Reading a nanobody interface on ribonuclease VapC

An arginine sits at the end of a helix in our target, the ribonuclease VapC from Alphaproteobacteria, with an oppositely charged aspartate right beside it. Nearby helices supply leucines, valine and glutamates. What should a nanobody offer such a surface?

Target sequence: MTSVVFDASAVLALVRDEPGADKVAPHVGRAAISAVNLQEVVKELLLSGLDEPTTRELLDELRLDVRAHDVAAAYAAAALHAQTRQYGRGLGDRSCLALAMQLGVPALTADREWKKVRVKNLKLEHIR

Starting nanobody: QVQLVESGGGLVQAGGSLRLSCAASGISFIISVMAWYRQDPGKQRALVARIRLDGSTNYDDSVKGRFTISRDNAKNTVHLQMNSLKPEDTAVYYCNARDIRTGVEYWGQGTQVTVSS

Here is the predicted structure of the unmutated complex.
Amino acid sequence: MTSVVFDASAVLALVRDEPGADKVAPHVGRAAISAVNLQEVVKELLLSGLDEPTTRELLDELRLDVRAHDVAAAYAAAALHAQTRQYGRGLGDRSCLALAMQLGVPALTADREWKKVRVKNLKLEHIR
Amino acid sequence: QVQLVESGGGLVQAGGSLRLSCAASGISFIISVMAWYRQDPGKQRALVARIRLDGSTNYDDSVKGRFTISRDNAKNTVHLQMNSLKPEDTAVYYCNARDIRTGVEYWGQGTQVTVSS
Repeated sequence: MTSVVFDASAVLALVRDEPGADKVAPHVGRAAISAVNLQEVVKELLLSGLDEPTTRELLDELRLDVRAHDVAAAYAAAALHAQTRQYGRGLGDRSCLALAMQLGVPALTADREWKKVRVKNLKLEHIR
Repeated sequence: QVQLVESGGGLVQAGGSLRLSCAASGISFIISVMAWYRQDPGKQRALVARIRLDGSTNYDDSVKGRFTISRDNAKNTVHLQMNSLKPEDTAVYYCNARDIRTGVEYWGQGTQVTVSS
């Protein structure tokens, strides 16, 4: 059963053993992630020097429930615009938030700018 | 069963070099933060170097610039290249693995490094 949605910063904090990693670890195997946020994670790991097969093997060990950014996700993210327009963040941020609301679980993040986000029925958990 | 086996220790003159190796089996190496610790006689183990899943590292200040930690995910090994060795580096060196999913830590039996004047 999915307990949270990860944004990219939460996954990277875990992989990089950054402050807050201990708050991410209990959710391993019980977390969903938007494919948009997965793209950000993969990009960062490739830039760190991992090759693609290694990156895939590492992320497979996290057993992420990867959710496509399909038509339903697009409409859900768009519906957040009026409530998050001061948010000003990219597609990845809205995709993460929309997924968390769709699943009825918190979004887990290390991004301090999310502390300002106020959306009805959205829960945010900050790992640092 | 989990096994971490260190090798490469020994006696070396000050200013010399050693390369420690740790072979891991029975763990999911790719998801493990790997580290080297050392223990001076009569003291607790202290971190020497750590290497994370993405290859990023951190070092104790006393070894920075002299020691280099590296990992080979294909061979399930972690290494510590120890250059410009000093008598103060004399210790038992331990390999450590921590699974990021569970937090469980594993330790090797240790390998002695002795640096003579």

Every structure here is computed, and every verdict on binding is inferred from those structures, with nothing measured. Residues are numbered sequentially along each chain, not by an antibody scheme. Mutations are always in the binder, and each variant is compared with the reference, the best design up to that point.

1. S28T changes the binder's Ser28, in CDR1, which only grazes the target's Glu61. Does predicted binding get worse or better? Result: better, most likely. Thr28 rests properly against Glu61, and its extra methyl group probably supplies surface that serine lacks. This variant becomes the reference.

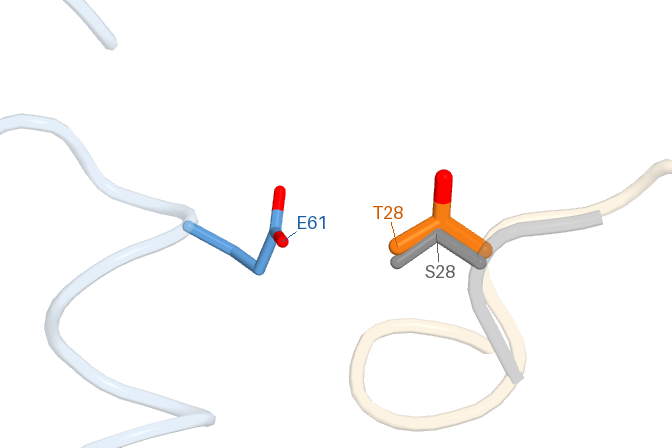
S28T beside the target's Glu61, with the old side chain gray, the new one orange and target residues blue, as in all the close-ups. Dashes in these pictures mark polar contacts in a single prediction; the text follows the consensus of the predictions, so the two can differ.

2. I31E replaces Ile31 of CDR1, which also lies against the target's Glu61. Is predicted binding better afterward, or not? Result: it is not; it is worse. Glu31 brings its negative charge near Glu61, and the binder's Arg101 loses its salt bridge to that residue. Trading a nonpolar contact for repulsion is the likely cost. Ile31 stays.

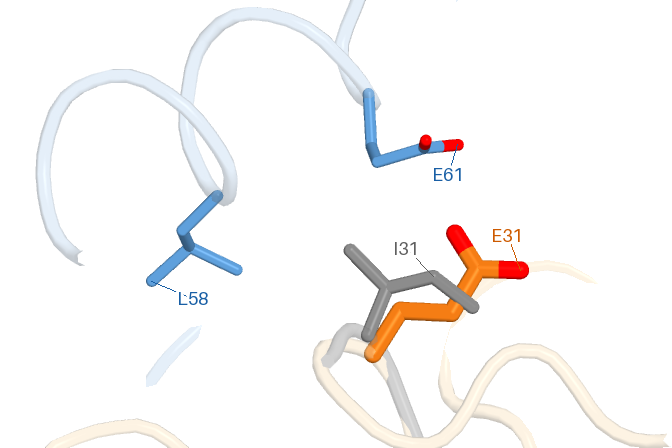
I31E with the target's Leu58 and Glu61.

3. T28H+I30T alters two CDR1 residues: Thr28, against the target's Glu61, and Ile30, against its Glu57 and Leu58. Does the pair help or harm modelled binding? Result: it harms. His28 hardly reaches Glu61, while Thr30 keeps both neighbours and adds a hydrogen bond to Glu57. Looser contact at 28 or less nonpolar surface at 30 could be responsible, but we cannot separate them. Neither is kept.

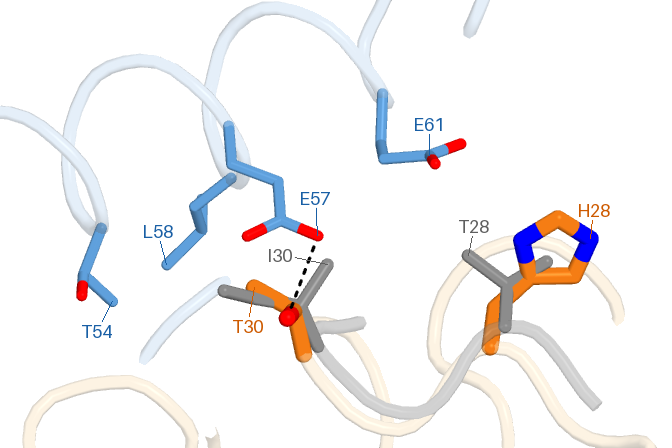
T28H+I30T with the target's Thr54, Glu57, Leu58 and Glu61.

4. R52S+D54E takes us to CDR2. The binder's Arg52 lies against the target's Arg16 and Asp17, hydrogen-bonding to the Arg16 backbone, while the binder's Asp54 forms a salt bridge with Arg16 and touches Ser48. Does this improve or worsen predicted binding? Result: it improves it greatly. Ser52 still touches Arg16. Glu54 retains the salt bridge and lies along the target's Val15, Arg16 and Leu45, and the binder's Leu53 gains a backbone-to-backbone hydrogen bond with Val15. Removing a bulky cation beside Arg16 may let the loop settle closer, and the longer acid may reach further, though neither mutation can be credited alone. Both enter the reference.

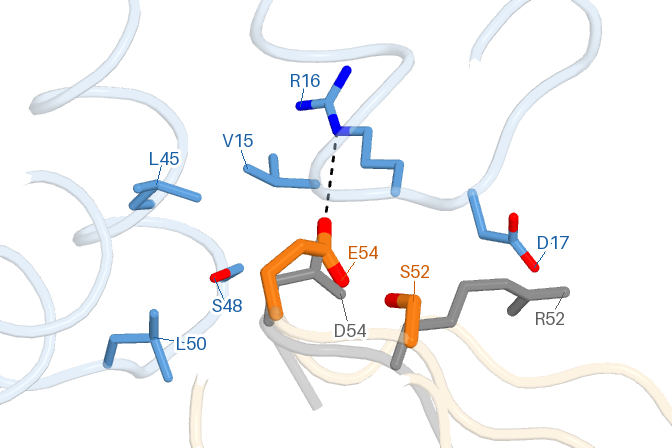
R52S+D54E with the target's Val15, Arg16, Asp17, Leu45, Ser48 and Leu50.

5. R50E reverses the charge of CDR2's Arg50, which in the reference forms a salt bridge with the target's Asp17. Should we expect worse binding or better? Result: worse, most likely. Glu50 puts one carboxylate near another, so attraction presumably gives way to repulsion. Arg50 stays.

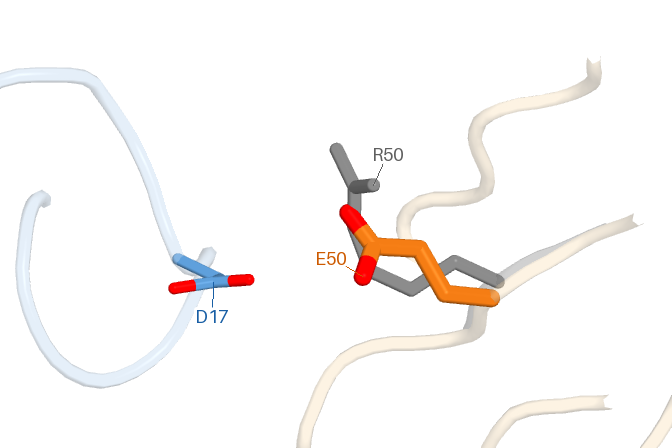
R50E with the target's Asp17.

6. L53P replaces CDR2's Leu53, which touches the target's Val15 and Leu58 and makes that backbone hydrogen bond with Val15. Is modelled binding better, or not? Result: better, yes. Proline has no backbone NH to donate, and Pro53 keeps only the Leu58 contact. However, the binder's Glu54 now touches and hydrogen-bonds to the target's Ser48, and its Ile100 reaches Val15. The rigid ring may hold the loop in a shape that serves its neighbours. Pro53 joins the reference.

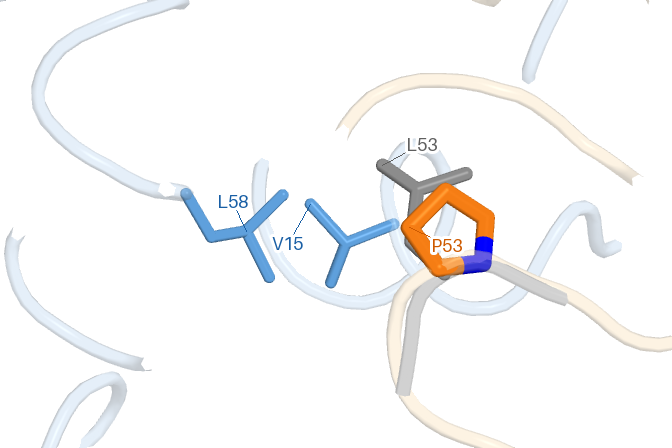
L53P with the target's Val15 and Leu58.

7. P53R puts a long, charged side chain in place of Pro53, which rests on the target's Leu58. Does it help or harm predicted binding? Result: it harms, badly. Arg53 still touches Leu58, and the binder's Glu54 picks up the target's Leu50. But the hydrogen bonds that the reference makes to the Val15 backbone, from Ser52 and from the Glu54 backbone, both vanish, as does Glu54's packing against Ser48. Arginine probably suits this nonpolar spot poorly and unsettles the loop. Pro53 stays.

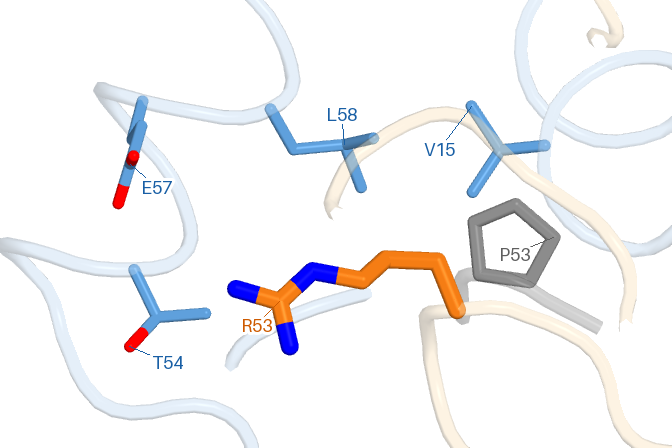
P53R with the target's Val15, Thr54, Glu57 and Leu58.

8. R101L changes Arg101 in CDR3, which touches the target's Val28 and forms a salt bridge with its Glu61. Does computed binding improve or worsen? Result: neither; it looks neutral. Leu101 keeps the Val28 contact without the bridge, and the binder's Ile31 slips away from the target's Leu58 and Leu62. The bridge appears dispensable, which suggests that its loss is not the main trouble with I31E. The reference is unchanged.

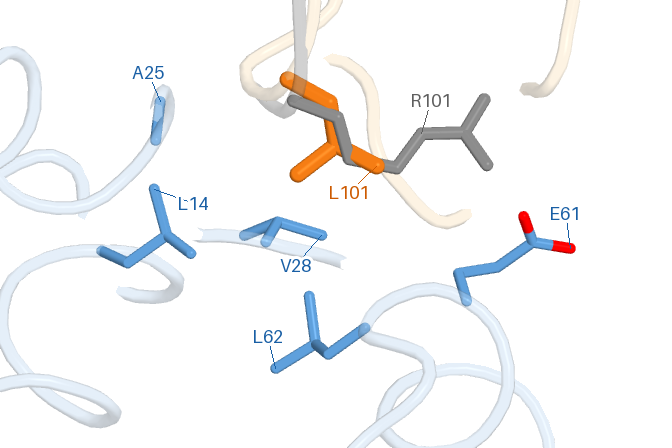
R101L with the target's Leu14, Ala25, Val28, Glu61 and Leu62.

9. I30S shrinks CDR1's Ile30, which covers the target's Glu57 and Leu58. Does predicted binding get worse or better? Result: worse, most likely. Ser30 touches only Glu57. The binder's Ile31 also loses the target's Leu62, and Pro53 loses Leu58. A small polar residue seems unable to hold this nonpolar cluster together, so Ile30 stays.

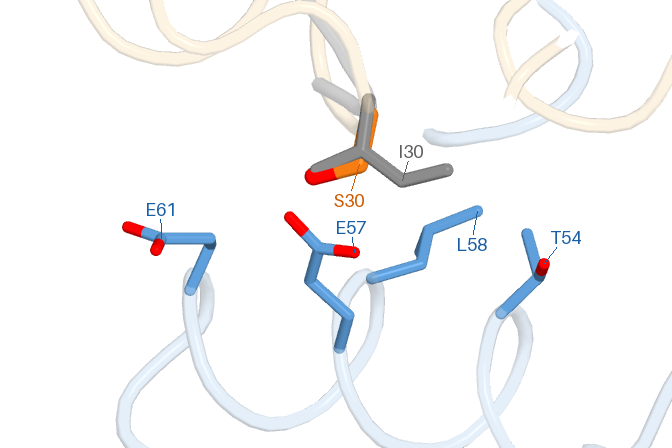
I30S with the target's Thr54, Glu57, Leu58 and Glu61.

10. I30L exchanges the same isoleucine, against the target's Glu57 and Leu58, for its isomer. Is predicted binding better, or not? Result: no better; essentially unchanged. Leu30 keeps both contacts and adds the target's Thr54, while the hydrogen bond between the binder's Glu54 and Ser48 switches to one involving backbone. Nonpolar bulk seems to matter more here than exact branching. We keep the reference.

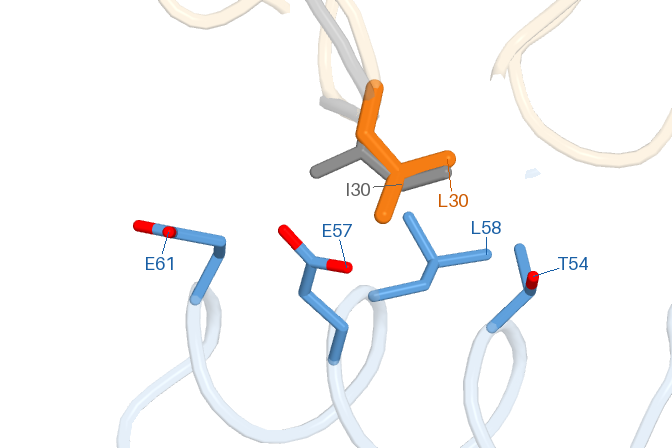
I30L with the target's Thr54, Glu57, Leu58 and Glu61.

11. T28V swaps a hydroxyl for a methyl on CDR1's Thr28, which leans on the target's Glu61. Does that help or harm modelled binding? Result: neither, really. Val28 makes the same contact with nearly the same shape, suggesting that threonine's advantage over serine comes from bulk. Thr28 stays.

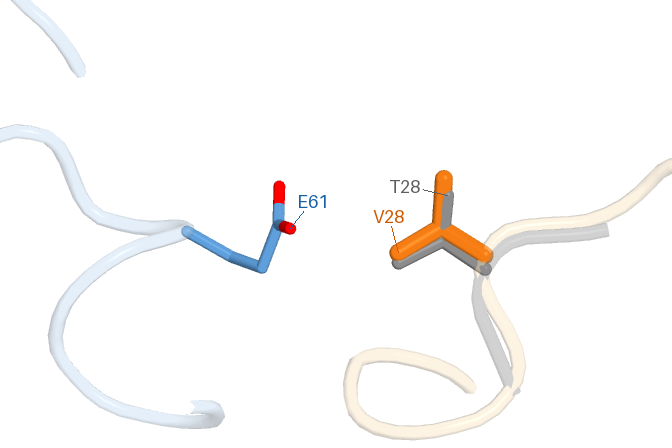
T28V with the target's Glu61.

12. I100E puts an acid at CDR3's Ile100, which nestles against the target's Leu14 and Val15. Does this improve or worsen predicted binding? Result: it worsens it severely. Glu100 finds no lasting partner on the target, and the binder's Pro53 comes off Leu58. A carboxylate is costly to bury against hydrocarbon, which probably explains the lost contact. Ile100 stays.

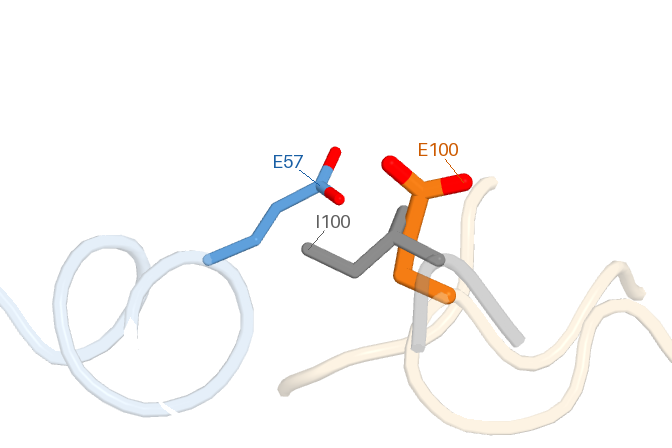
I100E with the target's Glu57, the old binder laid onto the new pose.

13. I100V trims one carbon from that isoleucine beside the target's Leu14 and Val15. Should we expect worse binding or better? Result: most likely neither. Val100 holds Leu14 but lets go of Val15. The binder's Pro53 loses Leu58, and Glu54's hydrogen bond to Ser48 again switches to one involving backbone. Set beside I100E, this suggests that staying nonpolar against Leu14 is what counts. The reference stands.

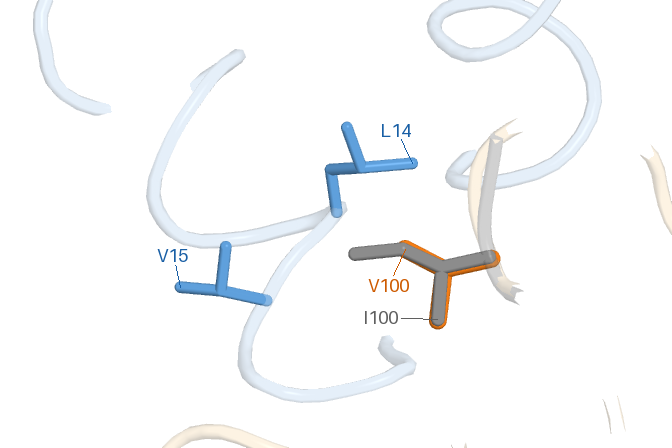
I100V with the target's Leu14 and Val15.

14. R50N places a neutral amide at CDR2's Arg50, salt-bridge partner of the target's Asp17. Is computed binding better, or not? Result: not better; about the same. Asn50 only brushes Asp17. The bridge therefore seems optional, perhaps because the binder's Arg98 also pairs with Asp17, and the penalty for R50E more likely comes from the added negative charge. Arg50 is retained.

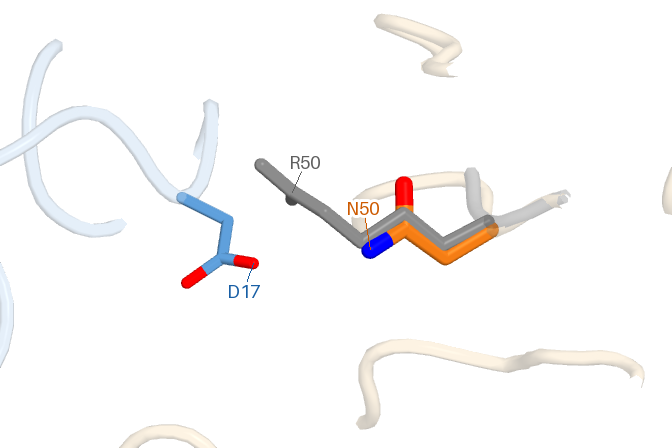
R50N with the target's Asp17.

15. S52E replaces CDR2's Ser52, which touches the target's Arg16 and hydrogen-bonds to its Val15 backbone. Does it help or harm predicted binding? Result: it harms, by a wide margin. Glu52 still touches Arg16, but gives up the hydrogen bond and sits near the negative Asp17, which loses its bridge to the binder's Arg50. Since R50N shows that bridge can be spared, repulsion and the missing hydrogen bond are the likelier causes. Ser52 stays.

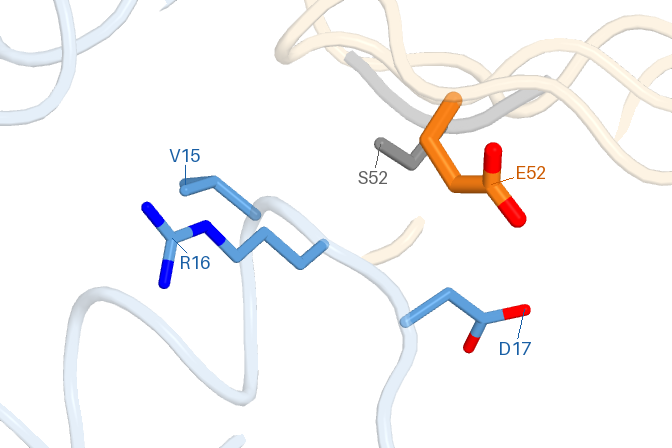
S52E with the target's Val15, Arg16 and Asp17.

16. T28L enlarges CDR1's Thr28, beside the target's Glu61. Does modelled binding improve or worsen? Result: neither; it looks neutral. Leu28 keeps the Glu61 contact, although the binder's Ile31 loses the target's Leu62. Bulk beyond that of threonine apparently adds nothing, and the reference stands.

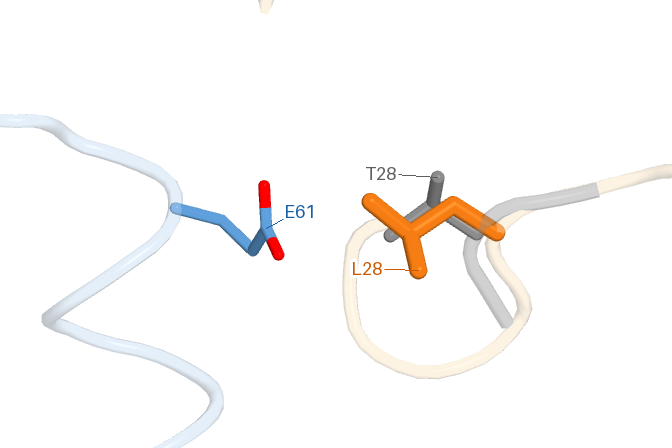
T28L with the target's Glu61.

17. I30V+S52E shortens Ile30 in CDR1, against the target's Glu57 and Leu58, and replaces Ser52 in CDR2, which touches Arg16 and bonds to the Val15 backbone. Does predicted binding get worse or better? Result: much worse, most likely. Val30 keeps both contacts, but Glu52 again lacks the hydrogen bond and approaches the target's Asp17, and the binder's Pro53 loses Leu58. S52E alone also carries a large penalty, so it probably accounts for this one, leaving valine's own effect unknown. Neither is kept.

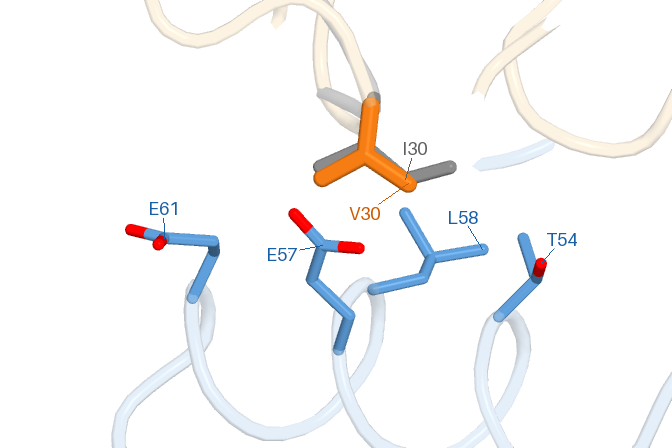
The I30V mutation with the target's Thr54, Glu57, Leu58 and Glu61.

18. E105Q removes the charge from Glu105 in CDR3, which makes no sustained contact with the target. Is predicted binding better, or not? Result: no better; effectively unchanged. Gln105 does not engage the target either, so the position probably lies too far away to matter. Glu105 stays.

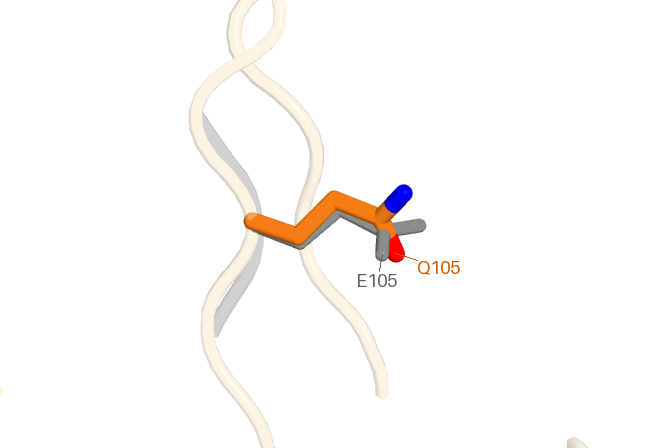
E105Q, with no target residue near enough to draw.

The best design overall is variant 6, carrying S28T+R52S+L53P+D54E. Its interface is modelled with confidence, and it is predicted to bind far better than the starting nanobody.

Final nanobody: QVQLVESGGGLVQAGGSLRLSCAASGITFIISVMAWYRQDPGKQRALVARISPEGSTNYDDSVKGRFTISRDNAKNTVHLQMNSLKPEDTAVYYCNARDIRTGVEYWGQGTQVTVSS

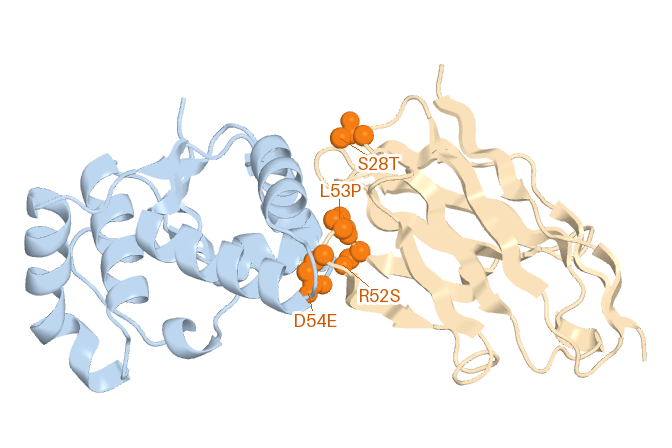
The whole final complex, with the target pale blue, the binder pale orange and the side chains that differ from the start as orange spheres.

So what does this target want? The predictions favor a CDR2 fitted closely around the target's Val15 and Arg16. A small Ser52 bonds to the Val15 backbone, a rigid Pro53 rests on Leu58, and Glu54 pairs with Arg16 while bonding to Val15 and Ser48. The gain from Ser52 and Glu54 is known only as a pair.

They also favor nonpolar side chains against the target's nonpolar patches: isoleucine or leucine at binder position 30 against Leu58, isoleucine at 31 against Leu58, Glu61 and Leu62, and isoleucine or valine at 100 against Leu14. At position 28, threonine, valine and leucine serve about equally against Glu61. The salt bridges from the binder's Arg50 and Arg101 each appear dispensable, while its Val33 and Arg98, both facing Asp17, remain untested.

What the predictions disfavor is glutamate at binder positions 50 and 52 near the target's Asp17, at 31 near Glu61, or at 100 in place of the contact with Leu14, along with arginine at 53 and serine at 30.